A leucine on a strand of the phage XkdN-like protein from Oscillospiraceae met its binder in different ways, through backbone hydrogen bonds and through packing. That binder, an 82-residue miniprotein, was varied by one or two substitutions at a time, always starting from the best version so far, the working design. All structures and effects here came from comparing computer predictions, and none was measured.

Target: MNLTEMLLASDISEFSMPERELEIKRLSNLYRHPFVITFRAIRPDEEEEIQRDCMTITKDGVDLDSSRMKYSTAAKCILSPDIRNKELQKKFNAENHMELLKKMFLIGEVSAVYDQIQELSGYGKDKVEEIKNL

Starting binder: SSVRIEAELTRKKDGSTKWRAKKVDPPAPIVLSPDDPDVAFFDIADDGTVTIVGARGGKEVEEEKRFLTHPPALLAAIRLHQ

Modelled complex:
Amino acid sequence: MNLTEMLLASDISEFSMPERELEIKRLSNLYRHPFVITFRAIRPDEEEEIQRDCMTITKDGVDLDSSRMKYSTAAKCILSPDIRNKELQKKFNAENHMELLKKMFLIGEVSAVYDQIQELSGYGKDKVEEIKNL
Amino acid sequence: SSVRIEAELTRKKDGSTKWRAKKVDPPAPIVLSPDDPDVAFFDIADDGTVTIVGARGGKEVEEEKRFLTHPPALLAAIRLHQ
């Protein structure tokens, strides 16, 4: 069976985005309960939109707001906790989900989540391998 | 032929970071000293292949310089080439 036939026979619901969990130890200690966030891989169209929002083309070059890109990626991909919950935003005195994310997590914690999202999204040499021998 | 890009990592007042990338033309041997700003140099080949050819900075630069070789940073570098 060739790859096209295999794909046609497959259940398309099995093509959900990969998901992963990460414990935020600081928050686990604060709440005395495992604080485990859940997130998914980023979609190509989501990544393109974020790139567009985070790059500024200038006369002399390009400015890349790397921190904003990490926060935007995390905000798009985090599934739990629900940072879009309005009651949660109000509790933290946040006007929106981005402000809530910045109030709940340290920049290093967001960077760690971003790195996991990148790995989950297929970046890295062990995700795709060249077949050399014939 | 390749295009050389110099990207400087800066920390904004609020603690966030950004890269400022520019084309280096004509390219010259990379000489880095302890007094230089946090910076990465990379070459973009005509086929879009990105190679990091030098960097100065601490752990933060080492962790973030791969950002410049992932698709988002690769796209930004390609736009500088054009």

The binder's second strand, from T17 to A21, paired with the target's backbone at V62, L64, S66 and S67. On the binder's first helix, F67 rested against the target's L64, S66, M69 and Y114.

## R20→Q and L75→V

R20→Q with L75→V was classed as strongly reducing predicted affinity. R20 had formed a salt bridge with the target's D63, which neutral glutamine cannot do, while L75, on the second helix, had only grazed the target's Q51. The lost charge was a plausible cause, but the variant had no reliable pose to inspect.

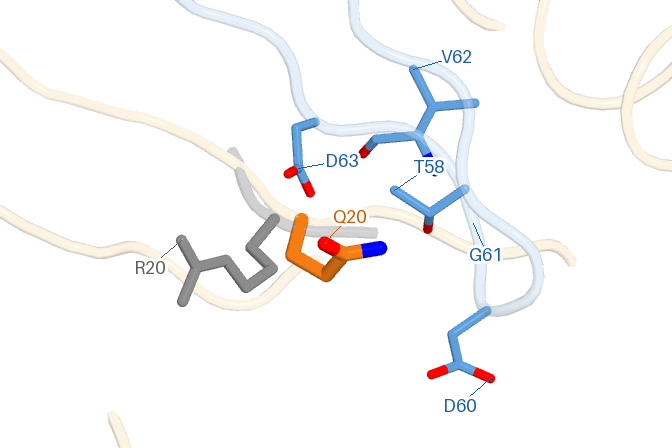
R20→Q beside the target's D60 and D63, with the old side chain gray, the new one orange and target residues blue. In every panel, a dashed line is a polar contact in that particular model; the text counts only contacts that most of the models share.

## K22→P and F67→Y

With K22→P and F67→Y, the predicted interaction suffered badly, and again no dependable pose emerged. K22 had only brushed the target's D60 and G61, but proline could have distorted the pairing strand. Tyrosine, meanwhile, added a hydroxyl to a ring that had occupied a largely hydrophobic patch. Either could have been responsible.

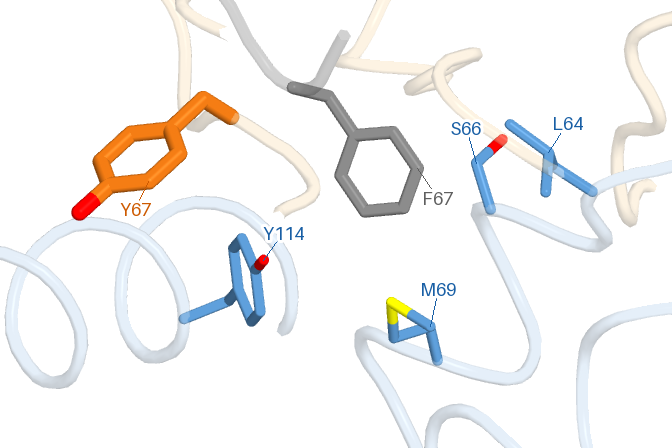
F67→Y laid onto the earlier pose, with the target's L64, S66, M69 and Y114.

## E6→R and K12→R

According to the model, E6→R with K12→R increased binding. Position 6 had no steady target contact either way. On the same first strand, K12 had hardly reached the target's D65, whereas arginine formed a salt bridge with it, perhaps helped by its broad charged tip. Elsewhere, the binder's D47 and V50 gained hydrogen bonds to the target's K127, and V50 to E129, while R66 lost its salt bridge with the target's D115. Both substitutions entered the working design.

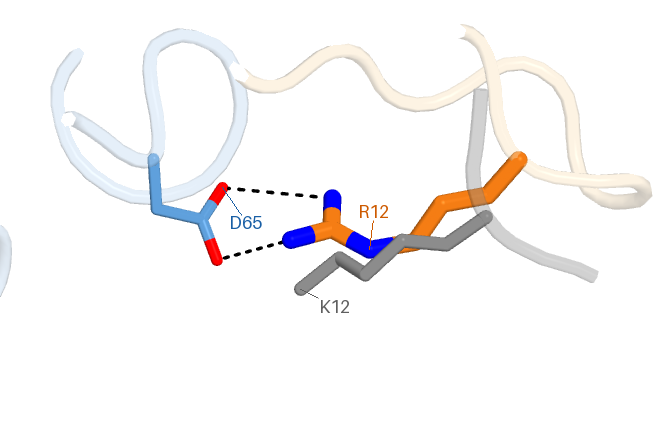
K12→R beside the target's D65.

## W19→I and F67→D

The W19→I, F67→D variant fell into the affinity-reducing class of predictions. Isoleucine kept the backbone pairing with the target's L64 and added packing on S66. Aspartate traded all of F67's packing for a salt bridge with the target's K70, probably a poor exchange on so greasy a surface. The pose shifted, restoring the binder's R66 salt bridge but breaking the D47 and V50 bonds.

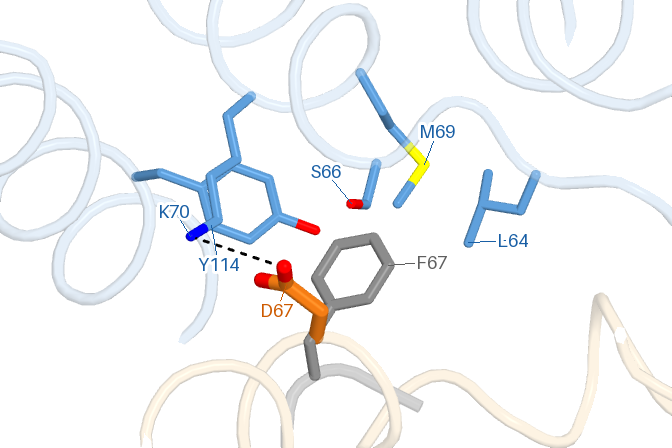
F67→D among the target's L64, S66, M69, K70 and Y114.

## E64→D and F67→L

When E64→D and F67→L were combined, the modelled interaction benefited. The shorter acid kept the salt bridge with the target's K70, and leucine packed on the same residues as the ring had, so this patch apparently did not require an aromatic group. The binder's K18 regained a salt bridge with the target's D63, and its E62 no longer sat close to the target's like-charged E130. Neither substitution could be credited alone, and both were carried forward.

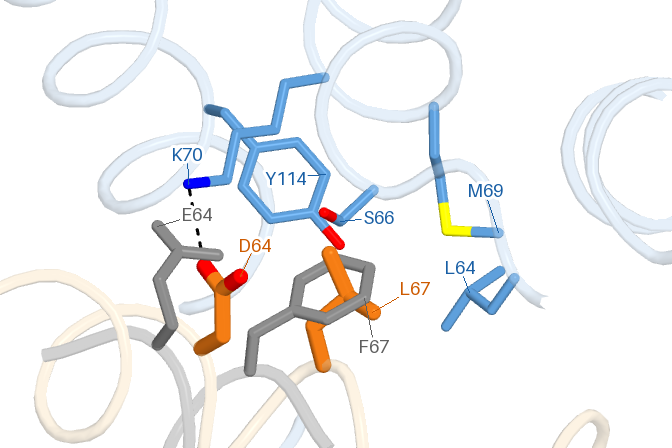
F67→L and E64→D with the target's L64, S66, M69, K70 and Y114.

## T17→K and H70→F

The model indicated that T17→K with H70→F decreased binding. T17's hydroxyl had hydrogen-bonded to the target's S66 and S67. Lysine kept only the backbone bonds and put a positive charge near the target's K70. In the loop after the first helix, phenylalanine packed on the target's Y123 just as histidine had, making position 17 the likelier culprit.

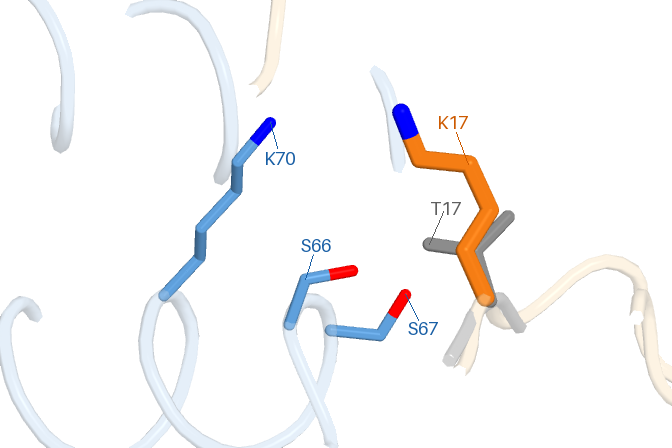
T17→K near the target's S66, S67 and K70.

## R12→W and H81→K

R12→W with H81→K was classified as lowering predicted affinity. Tryptophan gave up the salt bridge with the target's D65. H81, at the end of the second helix, had packed on the target's D60 and hydrogen-bonded to the backbone of D60 and G61, but lysine found no lasting contact. The binder's K18 lost its salt bridge too, so the losses all clustered along the same stretch of the target.

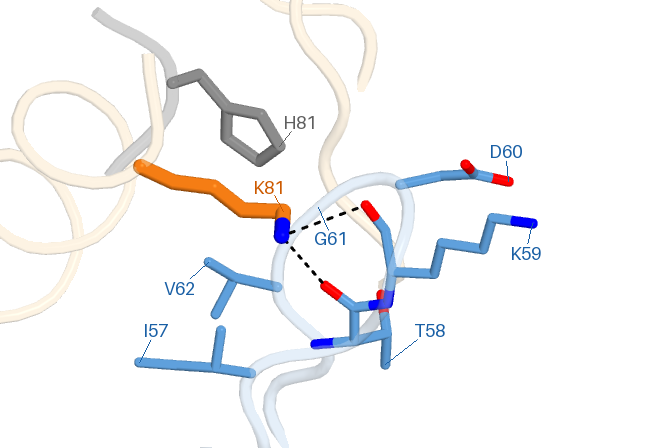
H81→K beside the target's I57 through V62.

## W19→F and E63→R

In the W19→F, E63→R variant, the predicted interaction weakened. Phenylalanine preserved the strand pairing and added packing on the target's S66. On the first helix, E63 had lightly touched the target's K70, S111 and D115, and arginine placed a like charge near K70. The binder's L67 also came away from the target's L64 and M69. Repulsion and looser packing may both have contributed.

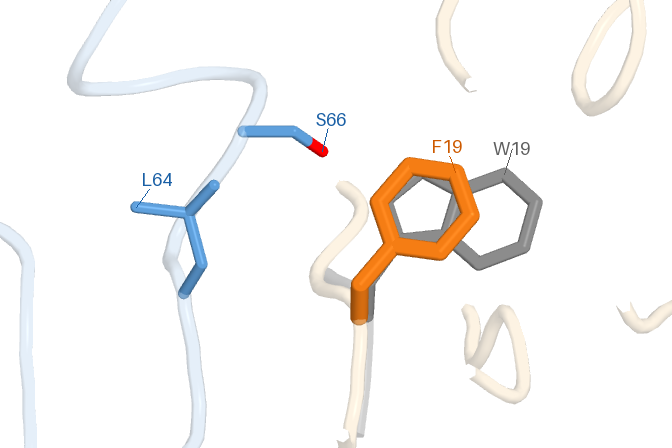
W19→F with the target's L64 and S66.

## T17→F and R20→F

By the model's account, T17→F with R20→F reduced binding. F17 lost the threonine's side-chain hydrogen bonds and the backbone pairing with the target's S67. F20 lay across the target's D60 through D63 but could not replace the salt bridge, and the binder's K18 and K22 lost theirs as well. Broader packing seemed a poor substitute for charge on this acidic stretch.

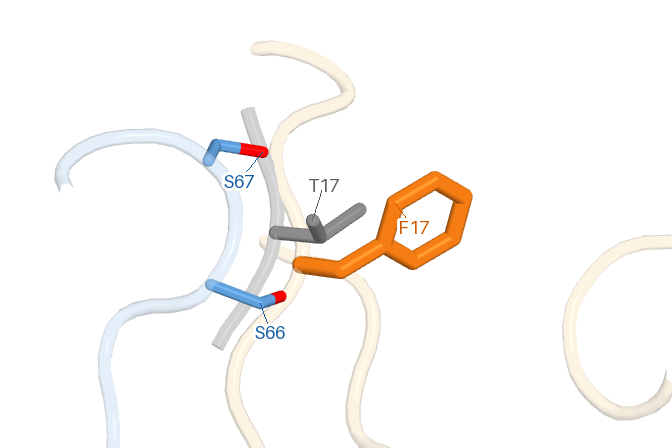
T17→F beside the target's S66 and S67.

## S16→I and T69→V

S16→I with T69→V was rated as sharply affinity-reducing in the prediction. Both had been marginal contacts, S16 with the target's S67 and I107, and T69 with its V128. Isoleucine remained marginal and valine made no steady contact, so the local changes did not explain the size of the drop. Farther off, the binder's R12 and K18 lost their salt bridges with the target's D65 and D63.

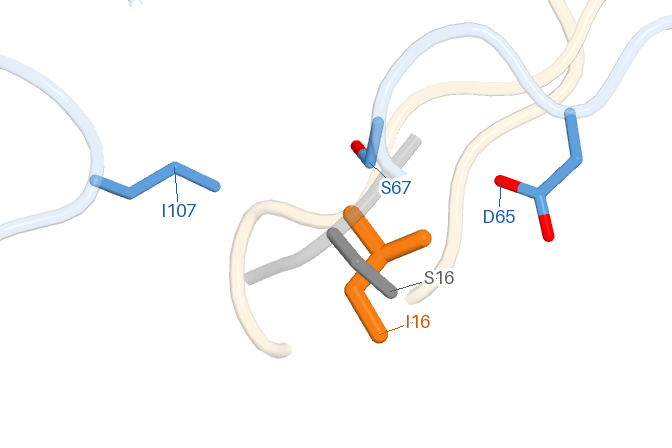
S16→I near the target's D65, S67 and I107.

## H81→T

With H81→T, the predicted interaction was essentially unaffected. Threonine gave up histidine's packing on the target's D60 and its hydrogen bonds to the nearby backbone, and packed on G61 instead. Those bonds therefore appeared dispensable, which hinted that R12→W had mattered in the earlier pair, although lysine and threonine need not behave alike. The working design kept H81.

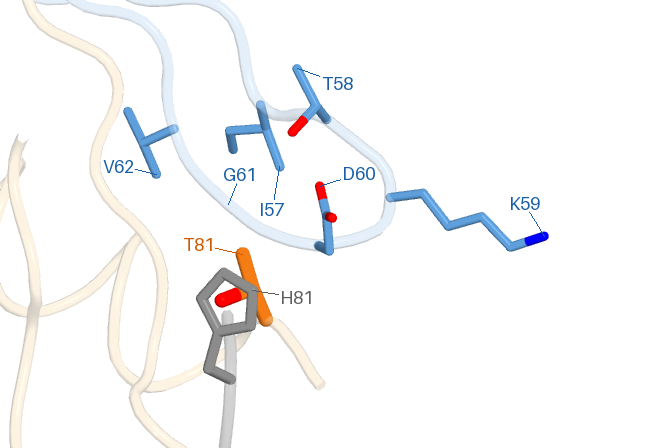
H81→T beside the target's I57 through V62.

## T49→D and R66→F

The structural model had T49→D with R66→F greatly decreasing binding. Position 49, on the fourth strand, made no steady contact in either form. R66 had skimmed the target's Y123 and G124, and phenylalanine lost even that. The pose shifted, costing the binder's K22 and D64 their salt bridges and L67 its packing on the target's L64. New packing by the binder's A73 and H81 evidently did not compensate, and what triggered the shift was unclear.

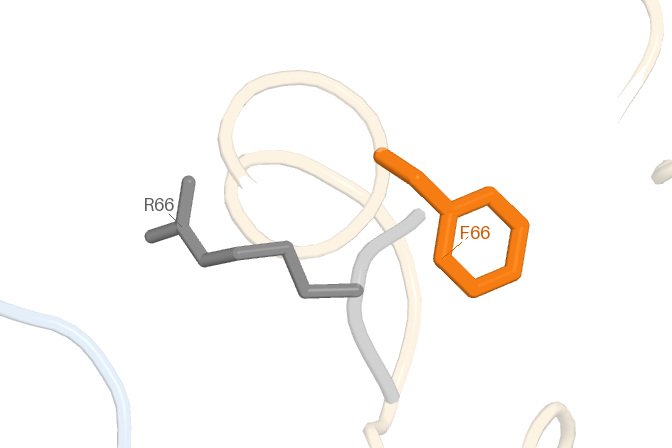
R66→F with the old binder laid onto the new pose and no target residue close enough to draw.

## E63→L

E63→L, tested alone, counted as affinity-reducing in the model. Glutamate's faint contacts with the target's K70, S111 and D115 dwindled to a faint one with K70. A negative charge near that lysine may have helped even without a salt bridge, which would also fit the earlier result with arginine.

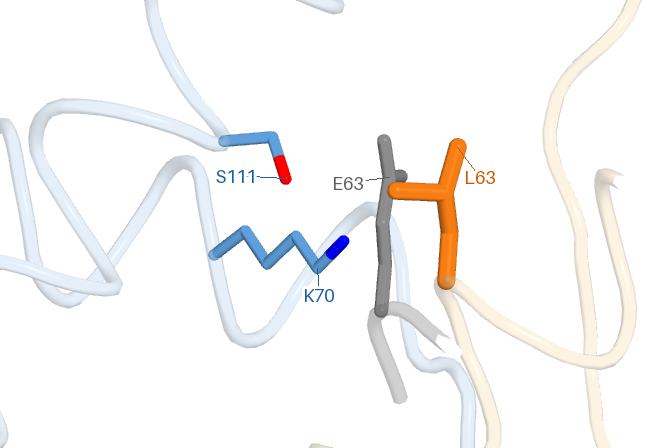
E63→L near the target's K70 and S111.

## L80→I

Under L80→I, the modelled interaction stayed about the same. L80, on the second helix, had packed on the target's G61 and V62 in the starting design, but by now neither it nor isoleucine held a steady contact. The working design retained leucine.

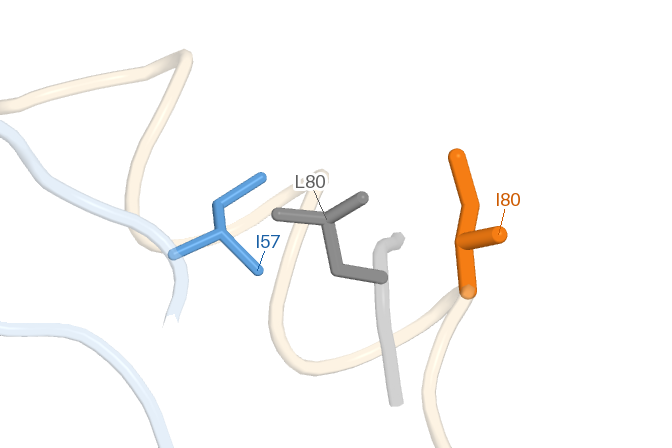
L80→I near the target's I57.

## P71→N

According to the prediction, P71→N increased binding. Proline, in the loop between the helices, had no steady contact in the working design, whereas asparagine packed on the target's Q51. The binder's R20 also took over from K22 in packing and forming a salt bridge with the target's D60. A more flexible loop may have let the binder settle differently, and N71 was kept.

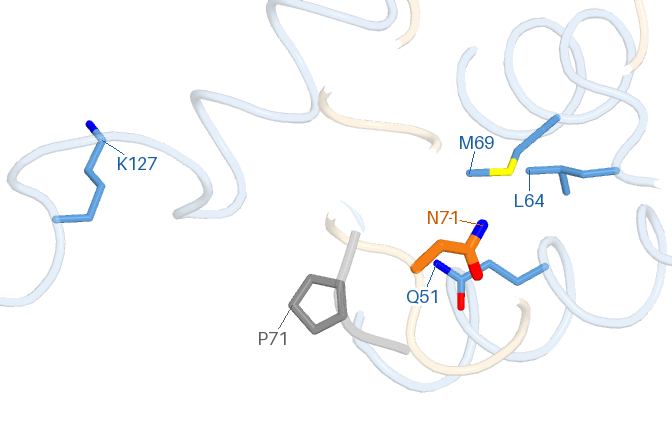
P71→N with the target's Q51, L64, M69 and K127.

## T17→L and R66→T

The predicted class for T17→L with R66→T was affinity-reducing. Leucine kept the backbone bonds to the target's S66 and S67 but lacked a hydroxyl to bond with them. R66 had come to pack on the target's Q118 and Y123, which the shorter threonine did not reach. The binder's R20 also lost its salt bridge with the target's D60.

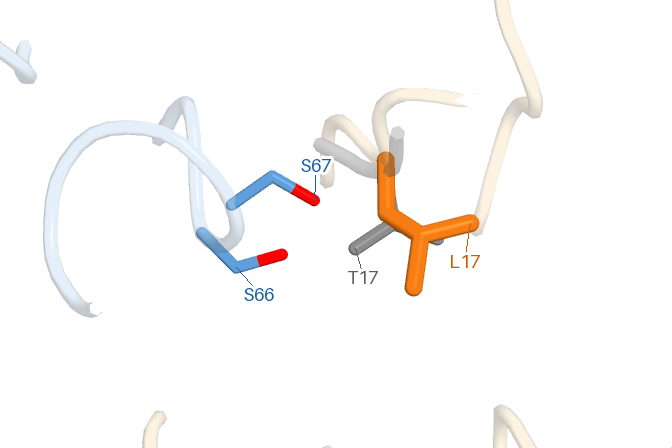
T17→L beside the target's S66 and S67.

## E63→R and N71→H

With E63→R and N71→H, the computed interaction suffered. Arginine kept the hydrogen bond that E63 now made to the target's S111 and added a salt bridge with D115. Histidine hydrogen-bonded to the target's Q51 and packed on Q51 and M69. Losses elsewhere may have outweighed these gains: the binder's R20 left the target's D60, L67 left its L64, and E62 again approached its like-charged E130.

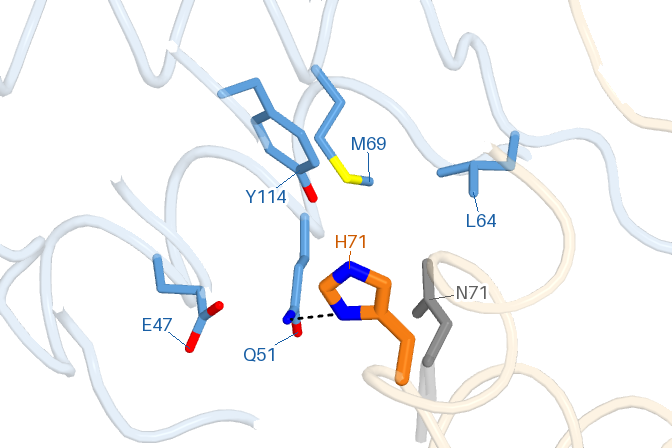
N71→H among the target's E47, Q51, L64, M69 and Y114.

## What the predictions favored

The best design carried E6→R, K12→R, E64→D, F67→L and P71→N. Its predicted binding was far better than the starting design's, and its interface was modelled with confidence.

Final binder: SSVRIRAELTRRKDGSTKWRAKKVDPPAPIVLSPDDPDVAFFDIADDGTVTIVGARGGKEVEEDKRLLTHNPALLAAIRLHQ

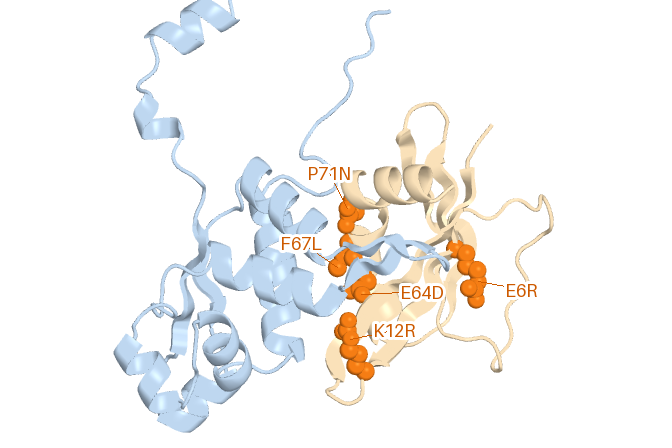
The final complex, with the target pale blue, the binder pale orange and side chains that differ from the start as orange spheres.

The predictions favored a binder strand paired with the target's V62 to S67, with positive side chains at binder positions 12, 18 and 20 facing the target's D65, D63 and D60. Threonine suited position 17, probably through its hydroxyl, since every replacement lost those bonds and fared worse, though always alongside another substitution.

On the binder's first helix, they favored leucine at 67 against the target's L64 and M69, acids at 63 and 64 near its K70, and arginine at 66 along its Q118 and Y123. In the following loop, H70 packed on the target's Y123, and asparagine beat proline at 71, beside Q51. The binder's nonpolar A73, L74, A77 and I78 covered the target's M55, I57 and V62, though these positions went untested, while 80 and 81 tolerated the single substitutions tried.

The changes to avoid, judging mostly from paired substitutions, were removing positive charge opposite the target's aspartates, adding it near the target's K70, and putting polar groups at binder position 67. New local contacts offered little predicted benefit when they came at the expense of the strand's salt bridges or the packing on the target's L64.